Editing an antibody against ribosome-binding factor A

The starting design is an antibody Fv whose heavy chain (HC) and light chain (LC) sit across an arginine-rich patch of helices and loops on ribosome-binding factor A from Planctomycetota. Every structure and binding outcome described here is computed, not measured.

Target: MSSRRLLKAAEAIREVVANAIVTEVRDPRVRDVTVIGVEVSPDMREAKVKVSVMGDETQKNLSLRGLQNSAGFLQSKIANRMDTRYTPKLRFEVDRGQENAMTVSEILARIQQEKEGATDDRDQNDSGEDATPHSND

Starting design: VH: EVQLVQSGAEVKKPGESLKISCKGSGYDIINSAIGWVRQMPGKGLEWMGLIRLVSSDTEYSPSFQGQVTISADKSITTAYLQWSSLKASDTAMYYCARENVDEEMTIDSWGQGTLVTVSS VL: DIVMTQTPLSSPVTLGQPASISCRSSQSLESEIDGNSLSWLQQRPGQPPRLLIYEGTNRFSGVPDRFSGSGAGTDFTLKISRVEAEDVGVYYCMQNKKNPITFGGGTKVEIK

Numbering runs sequentially along each chain, not by an antibody scheme, and residues without an HC or LC label belong to the target.

Acidic side chains meet the target's arginines: HC D57 pairs with R45, HC E99 with R85, LC E32 with R81 and LC D34 with R5. LC K97 and LC K98 supply the opposite charge for D83. LC I33 nestles among K8, A9, M82 and T84, while HC E59 and HC M105 lie against Y86. Each design below is made from, and compared with, the best so far, called the template.

Design 1. What does LC S31→H + LC I33→Q do? Result: Predicted affinity falls sharply. LC S31 only grazes M82, D83 and T84, whereas LC I33 provides nonpolar packing. The model cannot place the variant reliably, so its contacts are unknown. Crowding by histidine and the loss of isoleucine's oily surface are both plausible causes.

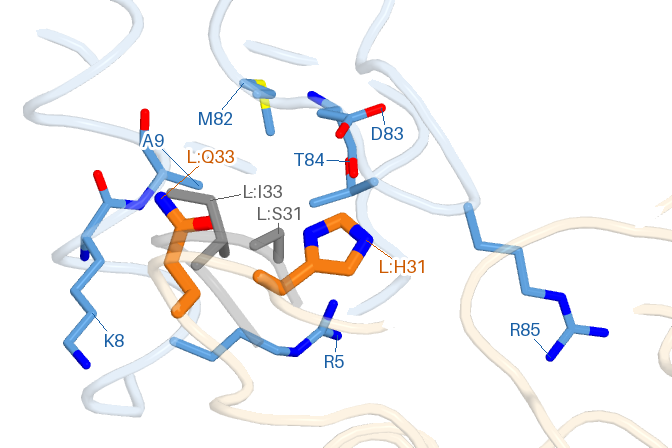
LC S31→H + LC I33→Q laid onto the template's pose near R5, K8, A9 and M82 to R85, with old side chains gray, new ones orange and target residues blue. Throughout, dashed lines are the polar contacts of just the one model drawn; only those that persist from model to model count as bonds in the text.

Design 2. How does HC I30→T + LC S31→K fare? Result: It ranks far worse. HC I30 has no stable contact to lose, and again no dependable pose emerges. Both designs so far enlarge LC 31, which suggests limited room beside M82 to T84, although neither tests that edit alone.

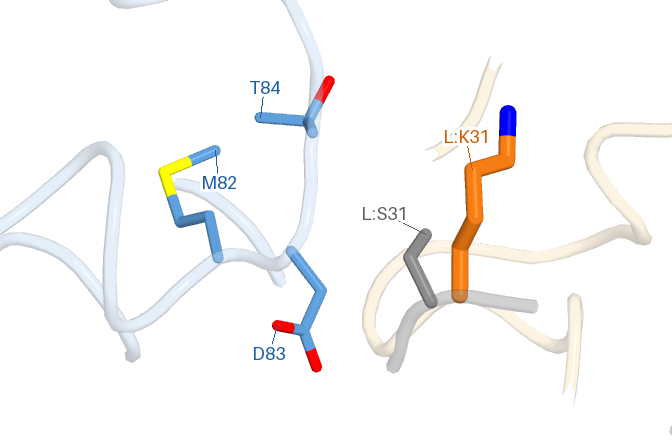
LC S31→K beside M82, D83 and T84.

Design 3. What about HC I30→L + LC N99→Y? Result: Predicted binding is reduced. The leucine merely brushes P42. LC N99 hydrogen-bonds to R85 and Y86, whereas tyrosine rests against both without those bonds. HC E59 also loses Y86, and HC R52 stops packing against R45, so the ring may be disturbing a polar network.

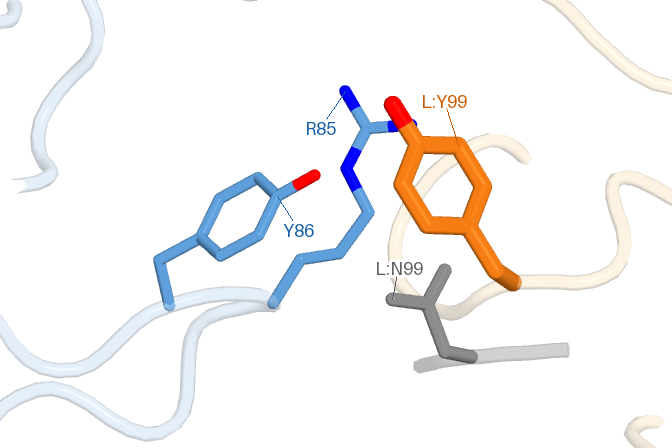
LC N99→Y with R85 and Y86.

Design 4. Does HC M105→T + LC N96→D change anything? Result: Predicted binding is essentially unchanged, and the template stays. Threonine gives up the methionine's contact with Y86, and HC E104 comes away from R5. LC 96 remains at the fringe of R85. The lost packing appears dispensable here.

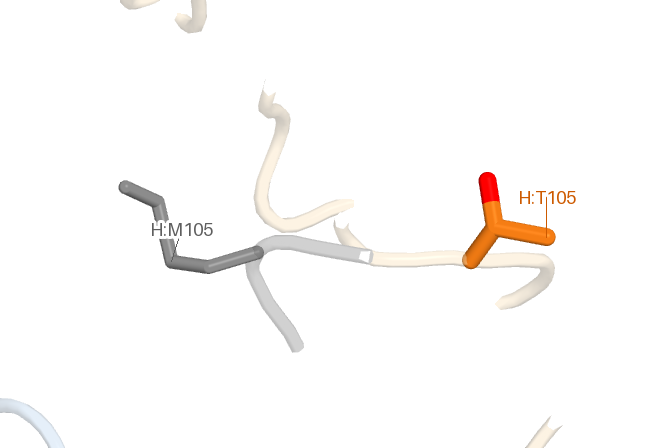
HC M105→T, with the old binder laid onto the new pose and no target residue close enough to draw.

Design 5. What happens with HC V101→Y? Result: Predicted affinity rises, and this becomes the template. Both residues hydrogen-bond to R5 through their backbone and lie against D43. Elsewhere, HC E104 loses its packing with R5, as does LC E32 with R81. The larger ring may cover the surface better, but the contacts do not explain the gain.

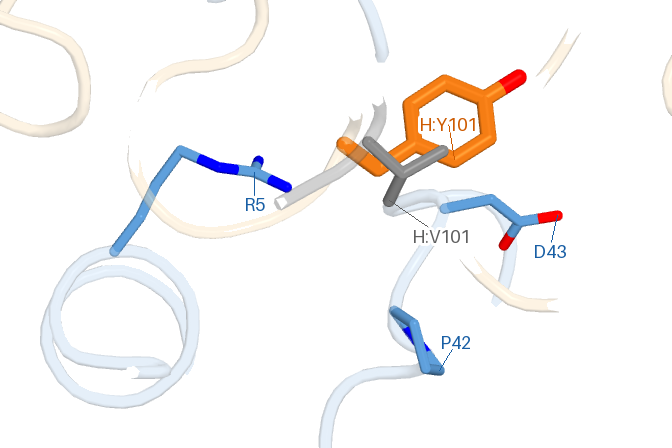
HC V101→Y with R5, P42 and D43.

Design 6. Where does HC M105→N + LC S31→N land? Result: It ranks better, and both edits carry forward. HC 105 keeps its contact with R5 but leaves Y86, which HC Y101 now touches. LC N31 goes beyond serine's glancing contact, hydrogen-bonding to the D83 backbone and resting against D83 and T84. HC I30 also reaches P42, and HC E103 bonds to the R4 backbone. Compact amides seem to suit these polar surroundings, but neither edit can be credited alone.

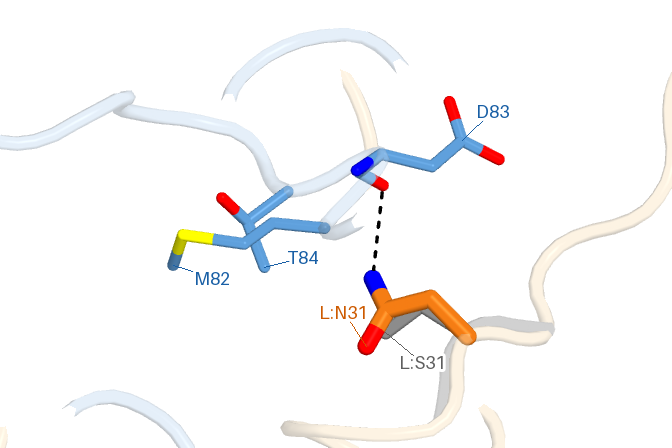
LC S31→N beside M82, D83 and T84.

Design 7. What comes of HC Y101→A + HC E103→D? Result: Predicted affinity holds about level, so neither edit is kept. Alanine retains the backbone bond to R5 but loses the ring's contacts with D43 and Y86. Aspartate keeps glutamate's bond to the R4 backbone and adds bonds to S3 and the R5 backbone. A loss at one position may offset a gain at the other.

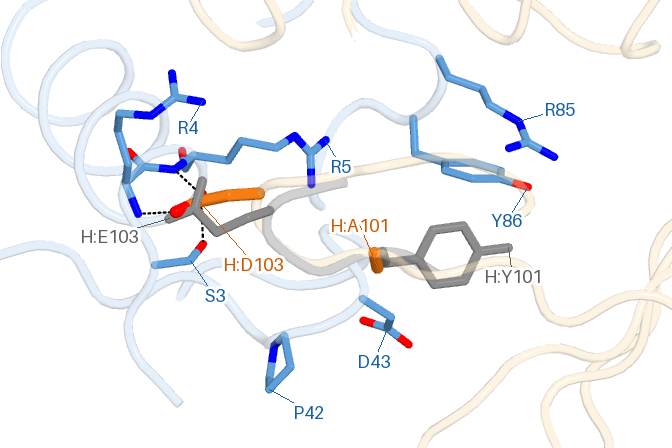
HC Y101→A + HC E103→D among S3, R4, R5, P42, D43, R85 and Y86.

Design 8. How does LC N31→S + LC N99→S compare? Result: It ranks about the same, and the template stands. LC 31 loses its bond to the D83 backbone, but LC K97 gains one, perhaps compensating. Serine at LC 99 still hydrogen-bonds to R85 despite losing the packing, so a small polar group may be enough there.

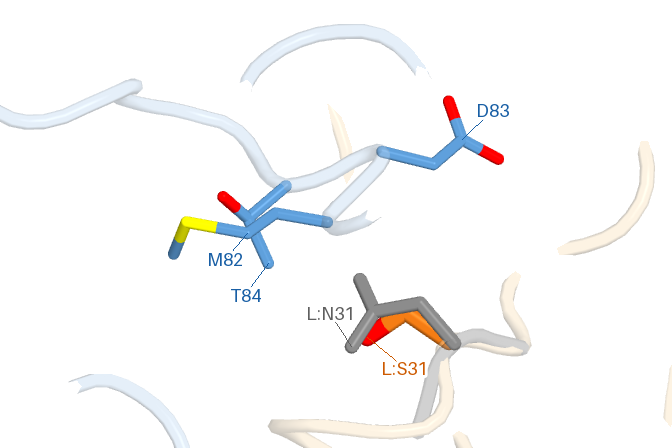
LC N31→S next to M82, D83 and T84.

Design 9. What is the effect of HC N31→Q + LC N96→G? Result: There is no clear change in predicted binding. Before and after, HC 31 only skims P42 and LC 96 only skims R85, so neither seems to carry much of the interface. HC Y101 slips off Y86 at no evident cost.

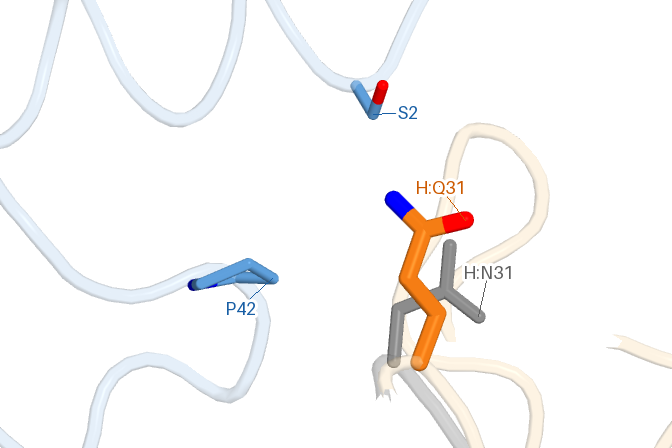
HC N31→Q near S2 and P42.

Design 10. And HC Y101→A + LC N99→S? Result: Predicted affinity is about the same, leaving the template in place. Alanine keeps the backbone bond to R5 and here still touches D43, though not Y86. Serine preserves the hydrogen bond to R85. Some contacts elsewhere go, including HC E59's salt bridge with R45, yet both positions appear to tolerate smaller residues.

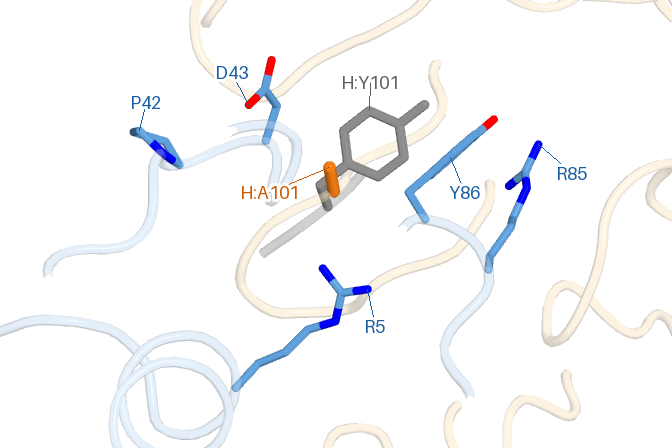
HC Y101→A with R5, P42, D43, R85 and Y86.

Design 11. What follows from HC Y101→R + LC N31→H? Result: The design is far less likely to bind, by the model. In the template, these positions engage R5, D43, Y86, D83 and T84, but the variant has no trustworthy pose to compare. Arginine could be repelled by R5, and histidine at LC 31 accompanies a steep drop for the second time. Either edit could be responsible.

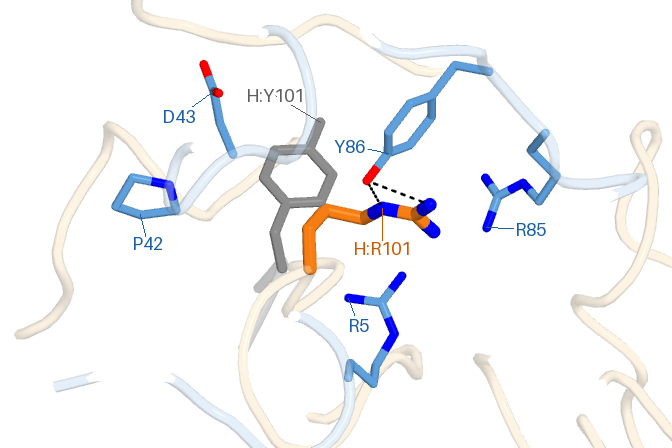
HC Y101→R with R5, P42, D43, R85 and Y86.

Design 12. How does HC E103→D + LC N31→S turn out? Result: Predicted binding is improved, making this the new template. Where glutamate bonds only to the R4 backbone, aspartate bonds to S3 and the backbones of R4 and R5. A short carboxylate is well suited to the exposed backbone NH groups at the start of a helix, which may explain the gain. LC 31 loosens its hold on D83, while LC K97 bonds to that residue's backbone and the LC E32 backbone bonds to K8.

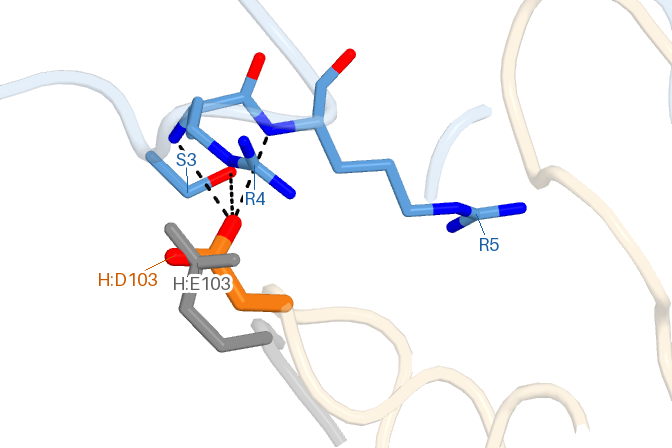
HC E103→D with S3, R4 and R5.

Design 13. What does LC S31→N do alone? Result: The ranking hardly moves, so serine stays. Asparagine regains its bond to the D83 backbone, but the new bonds from LC K97 and LC E32 disappear. With the two residues about equal here, the previous gain most likely comes from HC E103→D.

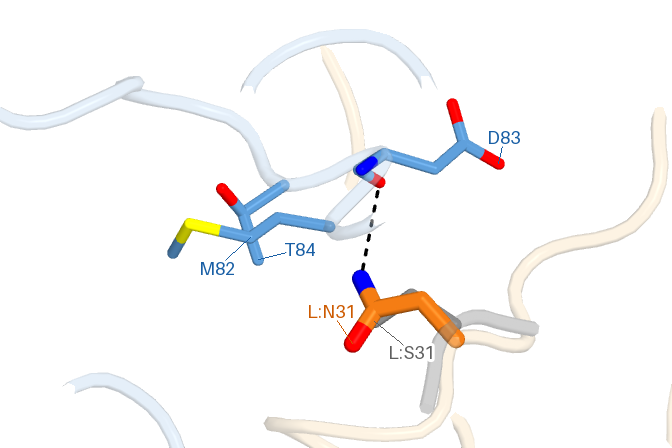
LC S31→N alongside M82, D83 and T84.

Design 14. What happens with HC N105→E + LC D34→I? Result: Predicted affinity is much lower. Glutamate trades a hydrogen bond with R5 for a salt bridge with R85. Isoleucine touches T84 but cannot replace aspartate's salt bridge with R5. HC D103 also loses its bond to the R4 backbone. Both edits take a polar partner away from R5, a likely source of the drop.

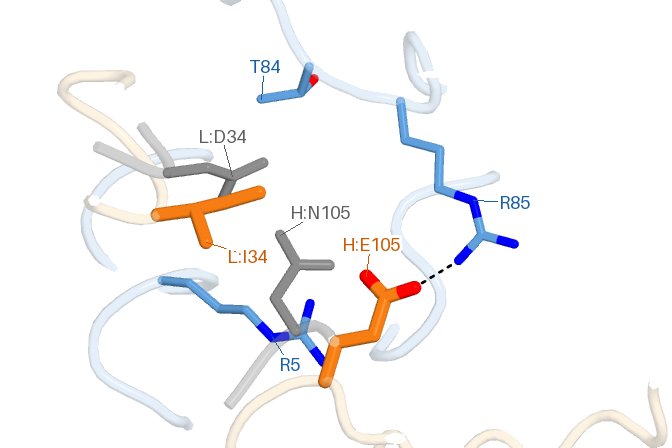
HC N105→E + LC D34→I with R5, T84 and R85.

Design 15. Does LC E30→Y make a difference? Result: Predicted binding is effectively unchanged, and the edit is not kept. Glutamate and tyrosine each make only marginal contact with D83. This position probably lies too far out for charge or size to matter much.

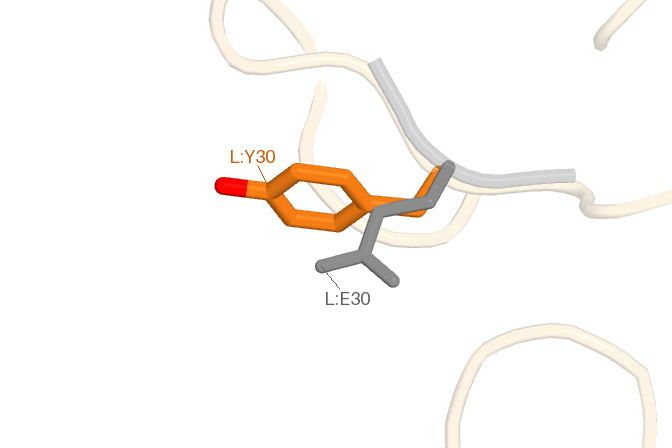
LC E30→Y, with no target residue near enough to draw.

Design 16. How does HC Y101→D + LC E32→R fare? Result: Predicted affinity falls steeply. Aspartate keeps the backbone bond to R5 but loses tyrosine's contacts with D43, R45 and Y86. At LC 32, the salt bridge with R81 gives way to two positive charges side by side. Since alanine is tolerated at HC 101, repulsion seems likelier than the missing ring to be the cause, either at R81 or between the new aspartate and D43.

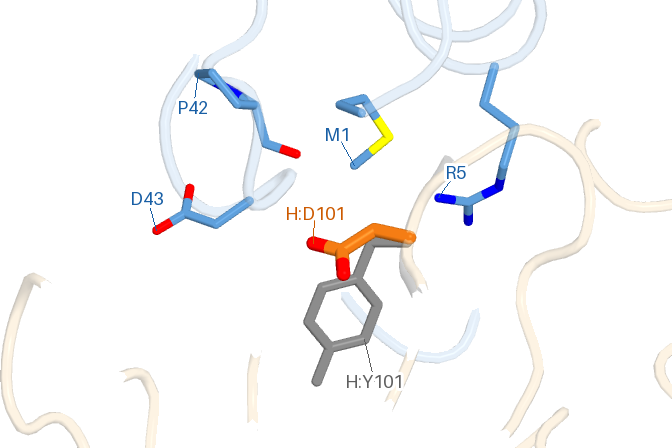
HC Y101→D near M1, R5, P42 and D43, with the old binder laid onto the new pose.

Design 17. What about LC N96→L? Result: It ranks far worse. Leucine, like asparagine, scarcely reaches R85, so direct contacts do not explain the drop. Elsewhere, HC N105 loses its bond to R5, LC E32 its bond to K8, and HC N31 its contact with P42. Aspartate and glycine are tolerated here in earlier designs, so a bulkier nonpolar residue may shift the binder's own loops.

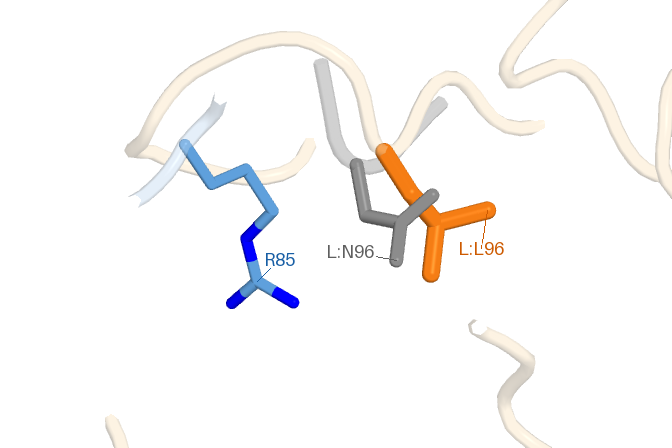
LC N96→L beside R85.

The best of the series is design 12, which ranks far better than the start and has a confidently predicted interface. It differs from the start by HC V101→Y + HC E103→D + HC M105→N.

Final design: VH: EVQLVQSGAEVKKPGESLKISCKGSGYDIINSAIGWVRQMPGKGLEWMGLIRLVSSDTEYSPSFQGQVTISADKSITTAYLQWSSLKASDTAMYYCARENYDDENTIDSWGQGTLVTVSS VL: DIVMTQTPLSSPVTLGQPASISCRSSQSLESEIDGNSLSWLQQRPGQPPRLLIYEGTNRFSGVPDRFSGSGAGTDFTLKISRVEAEDVGVYYCMQNKKNPITFGGGTKVEIK

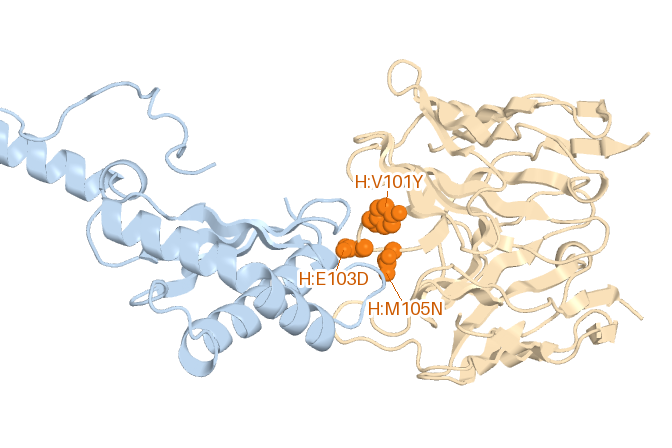
The whole final complex, with the target pale blue, the binder pale orange and the side chains that differ from the start as orange spheres.

For this target, the predictions favor acidic and small polar partners around the arginines. At the helix beginning near R4, that means a short aspartate at HC 103 for the backbone, with LC D34 and HC N105 attending to R5. LC E32 pairs with R81, HC E59 with R45 and HC E99 with R85, although the last two pairs are never tested by an edit.

Packing comes from a nonpolar LC I33 against K8, A9, M82 and T84, and from HC 101 over D43, R45 and Y86. Tyrosine ranks above valine there, though alanine holds level in paired edits. Along the D83 to Y86 loop, the favored designs keep LC K97 opposite D83 and have serine or asparagine at LC 31 and LC 99.

The clearest thing to avoid is leucine at LC 96. With less certainty, because the edits come in pairs, the predictions also disfavor histidine or lysine at LC 31, tyrosine at LC 99, glutamine at LC 33, either charge at HC 101, a positive charge facing R81, and stripping R5 of its polar partners.